The starting design was a nanobody set against a helical surface of a YlbF family regulator from Eubacterium cellulosolvens. All structures and effects described here came from computation, and none from experiment.

Target sequence: MDEVTVKLQELINAMKKSEDYVRYRELEAKLNNDPEMRQRIDQYRQRVFDMQQADRDLFEETDYVLHEFNTLLTEQTASDFLDAEGAVCRMIQRVVDAINREVDVKIPRV

Starting nanobody, numbered sequentially like the target: EVQLVESGGGLVQAGGFLRLSCELRGSTSSTPYMAWFRQAPGKEREFVAGMLTGALYGEFVKGRFTISRDNAKSTVYLQMSSLKPEDTAIYFCARAGLGLGLRDEDNYAYWGRGTQVTVSS

Modelled complex:
């Protein structure tokens, strides 16, 4: 393996050992034992995605969706999982942003 | 224009209590989701409590704080008891925007200016 590949593997391993990733995987494993809750989480995630595509007042629709899913969103495991997912996504985004910022490619001029 | 106005902060001795209020102004929603966060000097902002039909609390709360709502006044309250010096912070009211986790500050669209709570030993 070349040096870039070796260091990439070290970075991946460090990310997998991070507190945020370990917590996310523990909570994911809990959800594997509760497929009904996992399905409800996926329904909520889909509804949030659909709202991002809508061309209307997000605050009224946001409040409606949050009240529709109130029981799910105040359940401890679901709340913990959604927070942990967010933390992992932010960690990944920080890594991607750092790479893009520091290892850029000049666009040729014609 | 949406505004969040906190009140009720102040100086209190350890073991004491305070009631914070947050009024939502300029909103057309009848039941907005609102939450409390706090920030001590030099620390990151952390989730304290949120109010849907039910309530969600930060782990450090451990039954000491209670969130409640008065929809007729568009106001959310945080009843704080058994206060500790570690609770000293600026307490912010926030209104949810689009996002997945409700304890994540990045998912809140509007923020008040905050109200100072100081707990002396």
């Amino acid at each position: 393996m070349d040096e870039v590949t070796v260091k990439l593997q070290e970075l991946i391993n460090a990310m997998k050992k991070s507190e945020d990733y370990v917590r996310y995987r523990e909570l994911e494993a809990k959800l594997n034992n509760d497929p009904e809750m996992r399905q409800r989480i996926d329904q909520y995630r889909q509804r949030v995605f659909d709202m991002q595509q809508a061309d209307r007042d997000l605050f009224e629709e946001t409040d409606y969706v949050l009240h529709e899913f109130n029981t799910l969103l105040t359940e401890q495991t679901a709340s913990d999982f959604l927070d942990a997912e967010g933390a992992v996504c932010r960690m990944i985004q920080r890594v991607v942003d750092a790479i893009n910022r520091e290892v850029d490619v000049k666009i040729p001029r014609v | 224009e949406v505004q969040l106005v906190e009140s009720g902060g102040g100086l209190v001795q350890a073991g004491g209590f305070l009631r914070l209020s947050c009024e939502l102004r300029g909103s057309t929603s009848s039941t907005p989701y609102m939450a409390w966060f706090r920030q001590a000097p030099g620390k990151e902002r952390e989730f304290v409590a949120g109010m849907l039909t039910g309530a969600l609390y930060g782990e450090f709360v451990k039954g000491r704080f209670t969130i409640s709502r008065d929809n007729a006044k568009s106001t959310v309250y945080l009843q704080m008891s058994s206060l500790k010096p570690e609770d000293t912070a600026i307490y912010f009211c926030a209104r949810a925007g689009l996002g997945l986790g409700l304890r994540d500050e990045d998912n809140y669209a509007y923020w008040g200016r905050g109200t100072q709570v100081t707990v002396s030993s």

The binder's CDR1 lay along target E60, D63, L66 and H67, and its CDR2 met target L66 and N70. In CDR3, L98, L100 and L102 rested on a largely nonpolar stretch including target V48, M51 and L73, while A109 and Y110 covered target F59. Salt bridges ran from binder R95 to target D63, from R103 to D80 and D83, and from D104 to R90.

With D104->W, the binder was predicted to rank below the starting design. This CDR3 aspartate had paired with target R90, and the mutant could not be docked with confidence. A bulky, neutral ring was presumably a poor substitute for the charge.

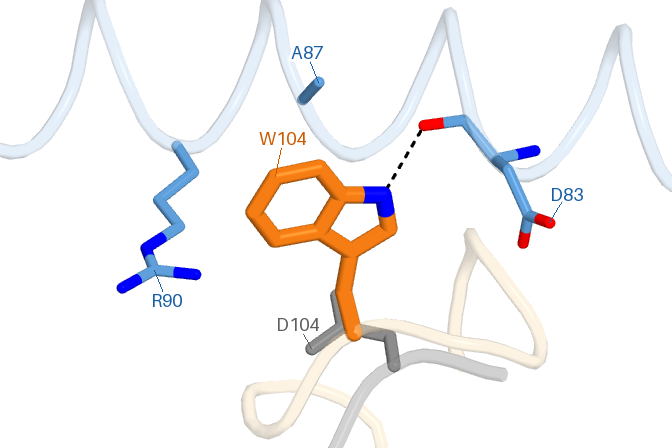
D104->W near target D83, A87 and R90, with the old side chain gray, the new one orange and target residues blue. Only one of the repeated predictions is pictured each time, with dashes for its possible hydrogen bonds; the text goes by what most predictions agree on, which may be fewer bonds.

With L52->P, the binder was predicted to bind about equally well. In CDR2, leucine had touched target L66 and N70, whereas proline reached only N70. Binder G54 lost its backbone hydrogen bond to N70 and L100 gained one to target Y44, perhaps an even trade. The starting sequence remained the working design.

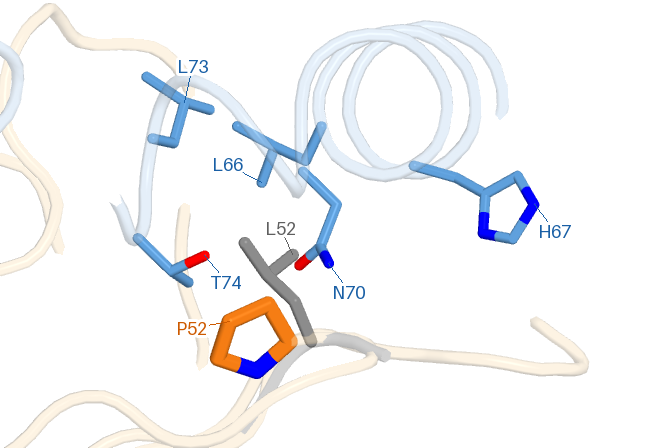
L52->P near target L66, H67 and N70.

With T31->M, the binder was predicted to bind more avidly. The CDR1 threonine had hydrogen-bonded to target H67 and lain against it, while methionine only grazed it. Binder T53 gained a hydrogen bond to target N70, but Y33 lost its bond to target D63, and both Y33 and L52 eased off target L66. These contacts did not readily explain the gain. This mutant became the working design.

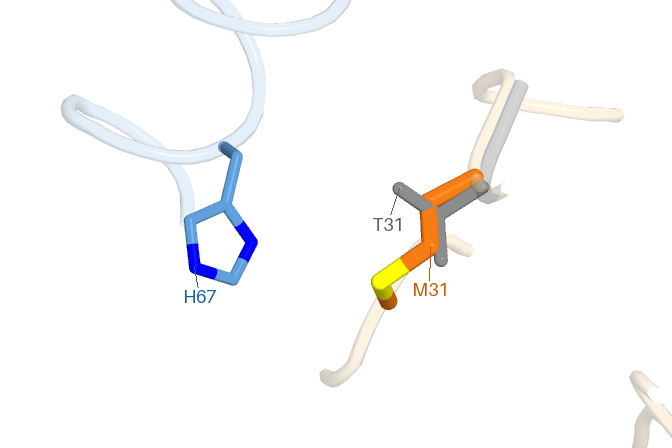
T31->M beside target H67.

With L52->F, predicted binding weakened. Leucine now sat against target H67 and N70, but phenylalanine merely brushed N70 and T74. Binder Y33 gained hydrogen bonds to target L66 and N70, while T53 lost its bond to N70. The ring seemed too large to settle there, and the swap was dropped.

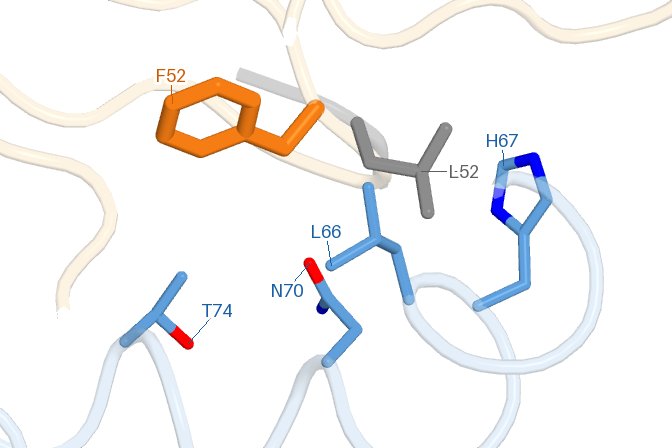
L52->F among target L66, H67, N70 and T74.

With A96->L, the modelled hold on the target loosened. The CDR3 alanine had hardly reached target L66. Leucine made firm contact, but binder L100 came away from target E85. The added bulk may have shifted the loop, so the alanine stayed.

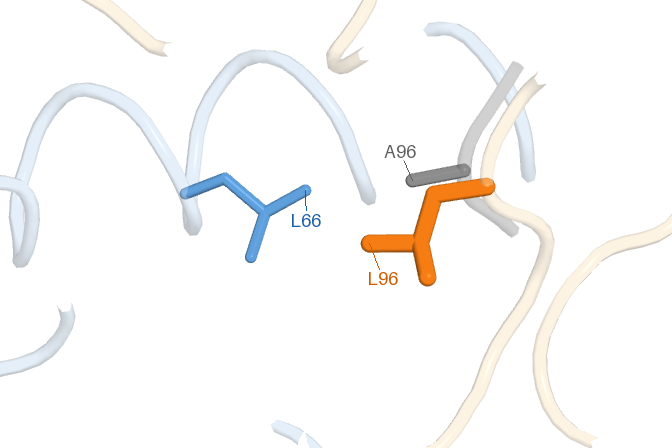
A96->L beside target L66.

Adding L98->R/Y110->P was expected to make binding weaker. In CDR3, L98 had nestled among target V48, M51, Q52 and T62. Arginine hydrogen-bonded to M51 and Q52 but gave up V48 and T62. Proline lost the tyrosine's contact with target F59, and binder A109 left it too. Either loss of nonpolar contact could have been responsible, and neither swap was kept.

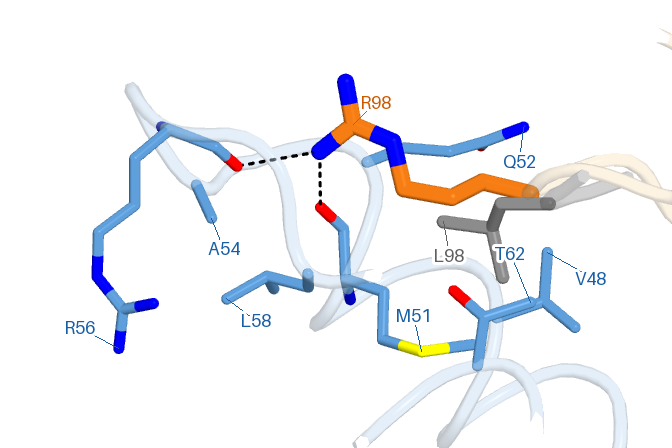
L98->R near target V48, M51, Q52 and T62.

With G99->N/L102->H, the modelled binder ranked far below the working design. The CDR3 glycine's backbone had bonded to target Y44, and the leucine had rested on target L73. The mutant had no reliable placement. Crowding at 99 and polarity at 102 were both plausible causes, and the pair was discarded.

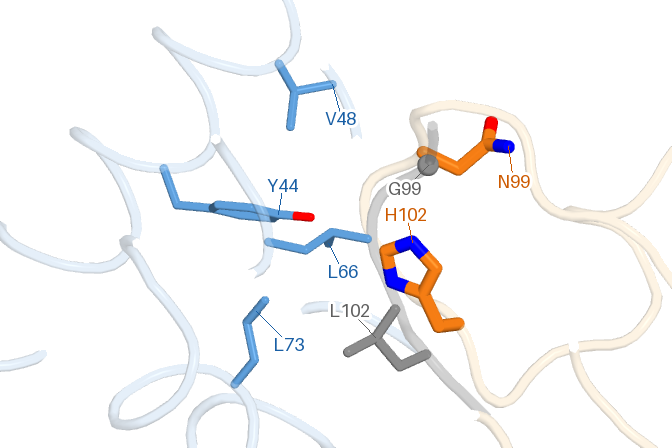
G99->N/L102->H near target Y44, V48, L66 and L73.

With L100->I, the binder was predicted to bind worse. This CDR3 leucine had fitted among target R45, V48, L82 and E85. Isoleucine lost V48 and reached G86 and C89 instead. The site apparently cared about shape as well as hydrophobicity, and leucine was retained.

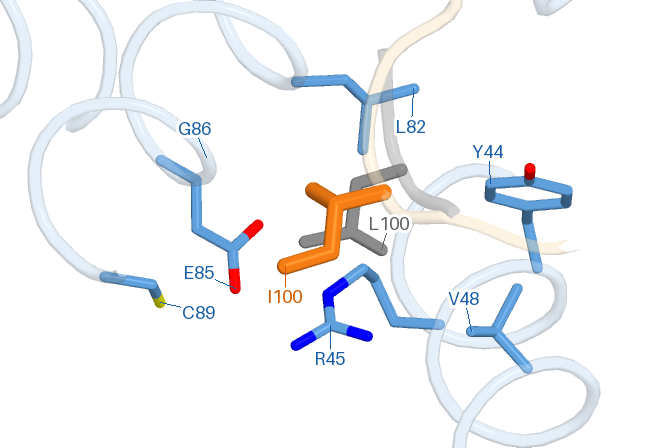
L100->I among target R45, V48, L82, E85, G86 and C89.

With T53->P/R95->P, the binder was expected to bind far less avidly. In CDR2, the hydrogen bond to target N70 became a simple contact. In CDR3, the salt bridge to target D63 vanished, leaving proline against target F59. Either lost interaction, or backbone strain from proline, could have contributed. Both swaps were rejected.

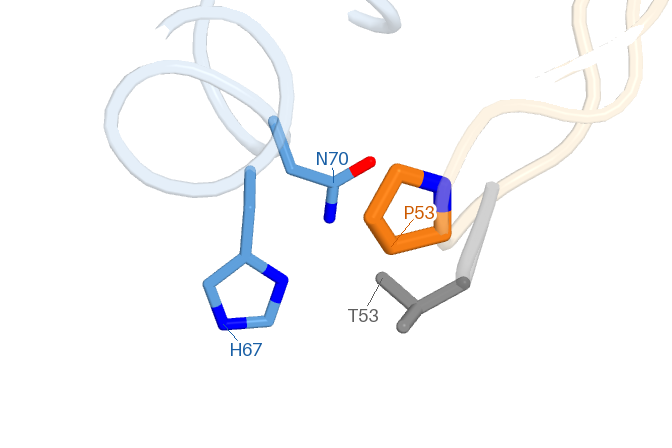
T53->P near target H67 and N70.

With L56->Y/Y110->N, computed binding weakened. The CDR2 leucine had touched target T74 and S79, and tyrosine bonded to S79 but left T74. Asparagine at 110 made no lasting contact with target F59, and binder D106 lost a salt bridge it had held with target R90. Both mutants lacking Y110 had fared worse, which hinted that its ring mattered, though neither isolated it. The working design stood.

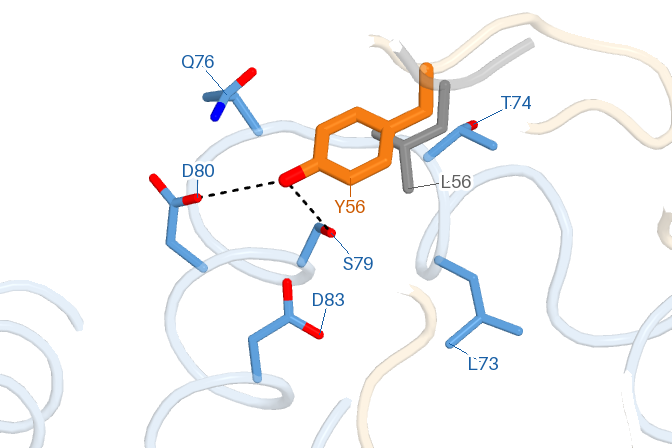
L56->Y near target L73, T74 and S79.

With P32->L/R103->T, the predicted hold loosened greatly, and no dependable complex emerged. The CDR1 proline had only skimmed target D63, whereas the CDR3 arginine had bonded to target S79 and paired with D80 and D83. Threonine could not supply that charge, but the blame could not be divided between the swaps, and both were dropped.

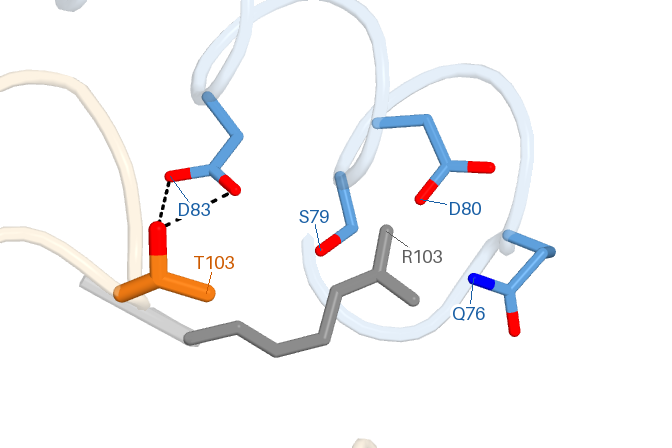
R103->T near target S79, D80 and D83.

Adding Y33->R was expected to make binding much weaker. This CDR1 tyrosine had made only light contact with target L66, yet the mutant could not be placed reliably. The ring may have supported the binder's own loops, or a charge may have been unwelcome beside the target's leucine. Tyrosine stayed.

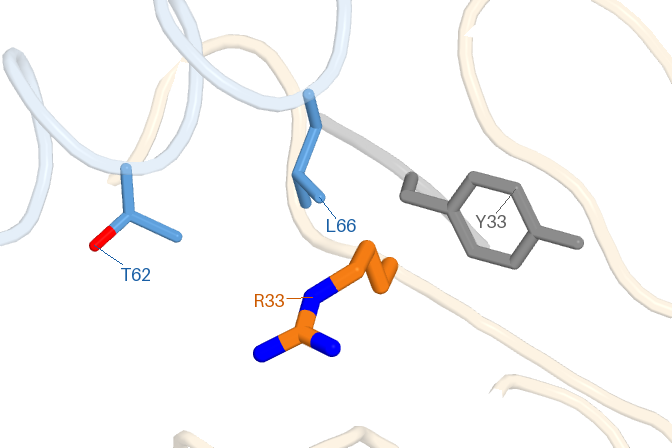
Y33->R near target T62 and L66.

With L98->Q, the binder was predicted to rank below the working design. Of the leucine's contacts with target V48, M51, Q52 and T62, glutamine kept only T62, and binder D106 parted from target R90. As with the earlier arginine, a polar side chain seemed ill-suited to this greasy patch, and it was not kept.

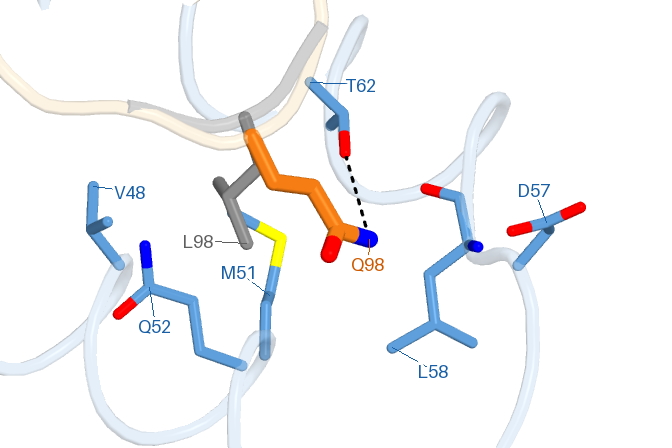
L98->Q near target V48, M51, Q52 and T62.

With P32->E, the binder was predicted to bind far worse, and its position became uncertain. Glutamate may have been repelled by nearby target D63. However, the mutant carrying leucine here had also failed, so the loss of proline's shaping of CDR1 might have been common to both. Proline was retained.

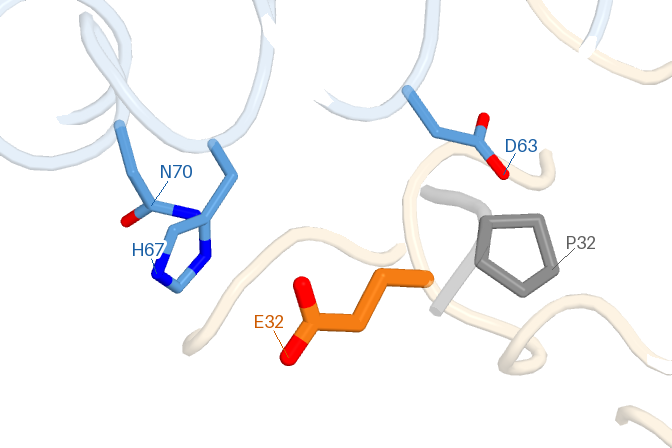
P32->E near target D63, H67 and N70.

With S29->F/G101->S, the binder was expected to bind much as before. In CDR1, a hydrogen bond to target D63 gave way to a glancing contact with target E60. In CDR3, glycine had scarcely met target L82 and D83, and serine bonded to D83. Meanwhile binder R103 lost its salt bridge to D83, and L100 slipped from target L82 and E85. Gains and losses apparently cancelled, and the working design was unchanged.

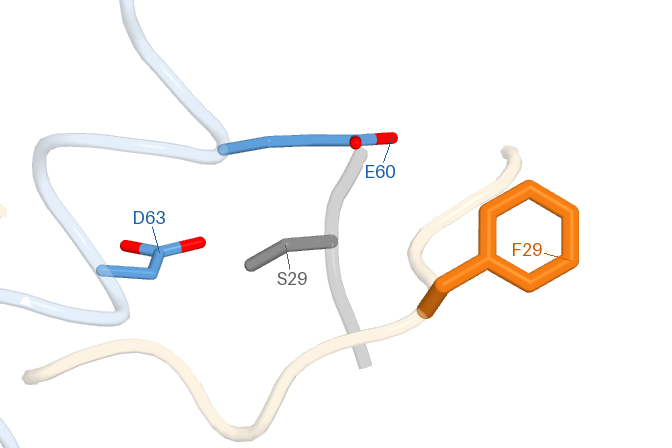
S29->F near target E60 and D63.

With G101->V, predicted binding weakened sharply. Valine pressed on target D83 with no way to hydrogen-bond to its carboxylate. Binder L100 again left target L82 and E85, but that had also happened with serine. A branched, nonpolar group in a tight spot beside an acid was the likelier problem. The swap was discarded.

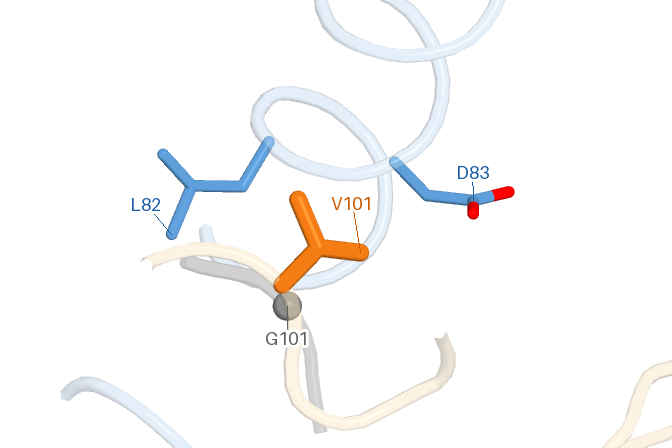
G101->V beside target L82 and D83.

With G99->S, the modelled hold loosened greatly. The backbone hydrogen bond to target Y44 survived, and binder T53 even gained one to target N70, so the contacts did not account for the drop. Together with the earlier asparagine mutant, this suggested that CDR3 needed glycine's backbone freedom here. Glycine stayed.

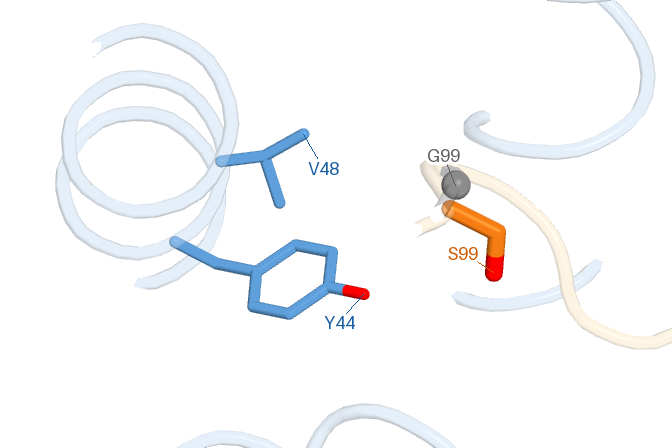
G99->S near target Y44 and V48.

Adding L52->N/G54->N was expected to make binding tighter. In CDR2, N52 kept the leucine's contact with target H67 and added hydrogen bonds to target N70 and the L66 backbone. Where glycine had barely reached, N54 lay against target N70 and T74 and bonded to N70 through backbone and side chain. Binder M31 settled onto H67, although T53 lost its bond to N70 and A109 left target F59. Amides both donate and accept hydrogen bonds, which probably suited the target's asparagine. Neither swap was tested alone, and both entered the working design.

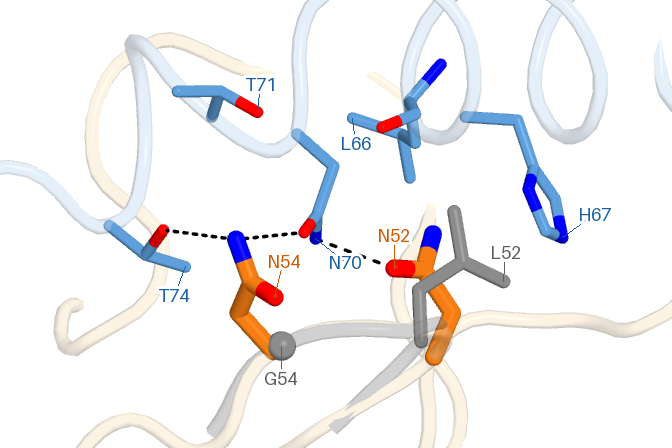
L52->N/G54->N among target L66, H67, N70 and T74.

With Y33->W/G101->S, the modelled binder ranked alongside the working design. Tryptophan rested on target T74, which tyrosine had only brushed along with L66 and N70. Serine again bonded to target D83, while binder L100 traded target L82 and E85 for Y44, and D106 lost its salt bridge to target R90. An aromatic at 33 and a serine at 101 seemed tolerable together, but neither was carried forward.

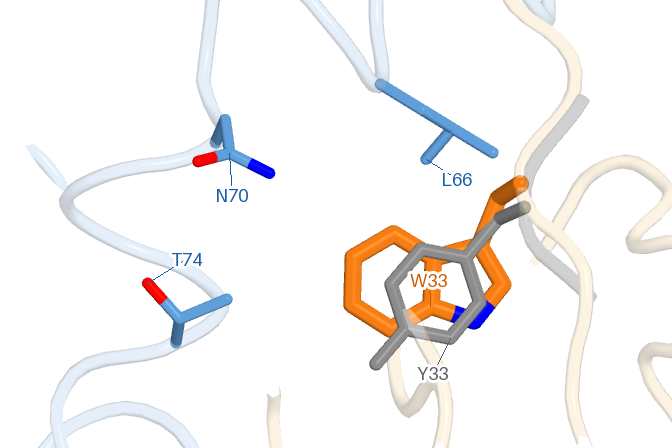
Y33->W near target L66, N70 and T74.

The best design overall carried T31->M/L52->N/G54->N. It was predicted to bind far better than the start, with moderate confidence in its modelled interface.

Final sequence: EVQLVESGGGLVQAGGFLRLSCELRGSTSSMPYMAWFRQAPGKEREFVAGMNTNALYGEFVKGRFTISRDNAKSTVYLQMSSLKPEDTAIYFCARAGLGLGLRDEDNYAYWGRGTQVTVSS

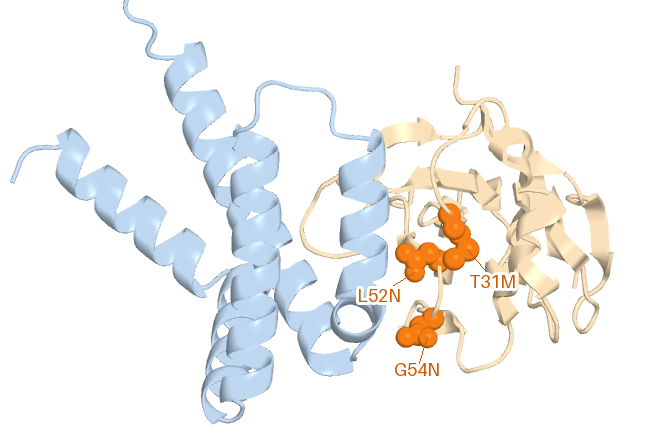
The whole final complex, with the target pale blue, the binder pale orange and side chains that differ from the start as orange spheres.

For this target, the predictions favored a binder with a nonpolar CDR3 core: L98 on target V48 and M51, L100 between V48 and L82, L102 on L73, and Y110 on F59. Around it they favored complementary charges, with binder R95 facing target D63, R103 facing D80 and D83, and D104 and D106 facing R90. Support for 95, 102, 103 and 110 came only from contacts and paired swaps. Beside target H67 and N70, they favored methionine at binder position 31 and asparagines together at 52 and 54.

The predictions also favored keeping the binder's P32 and G99, an aromatic at 33, and small residues at 96 and 101. They argued against bulky rings at 52 and 104, polar side chains at 98, and early branching at 100 or 101.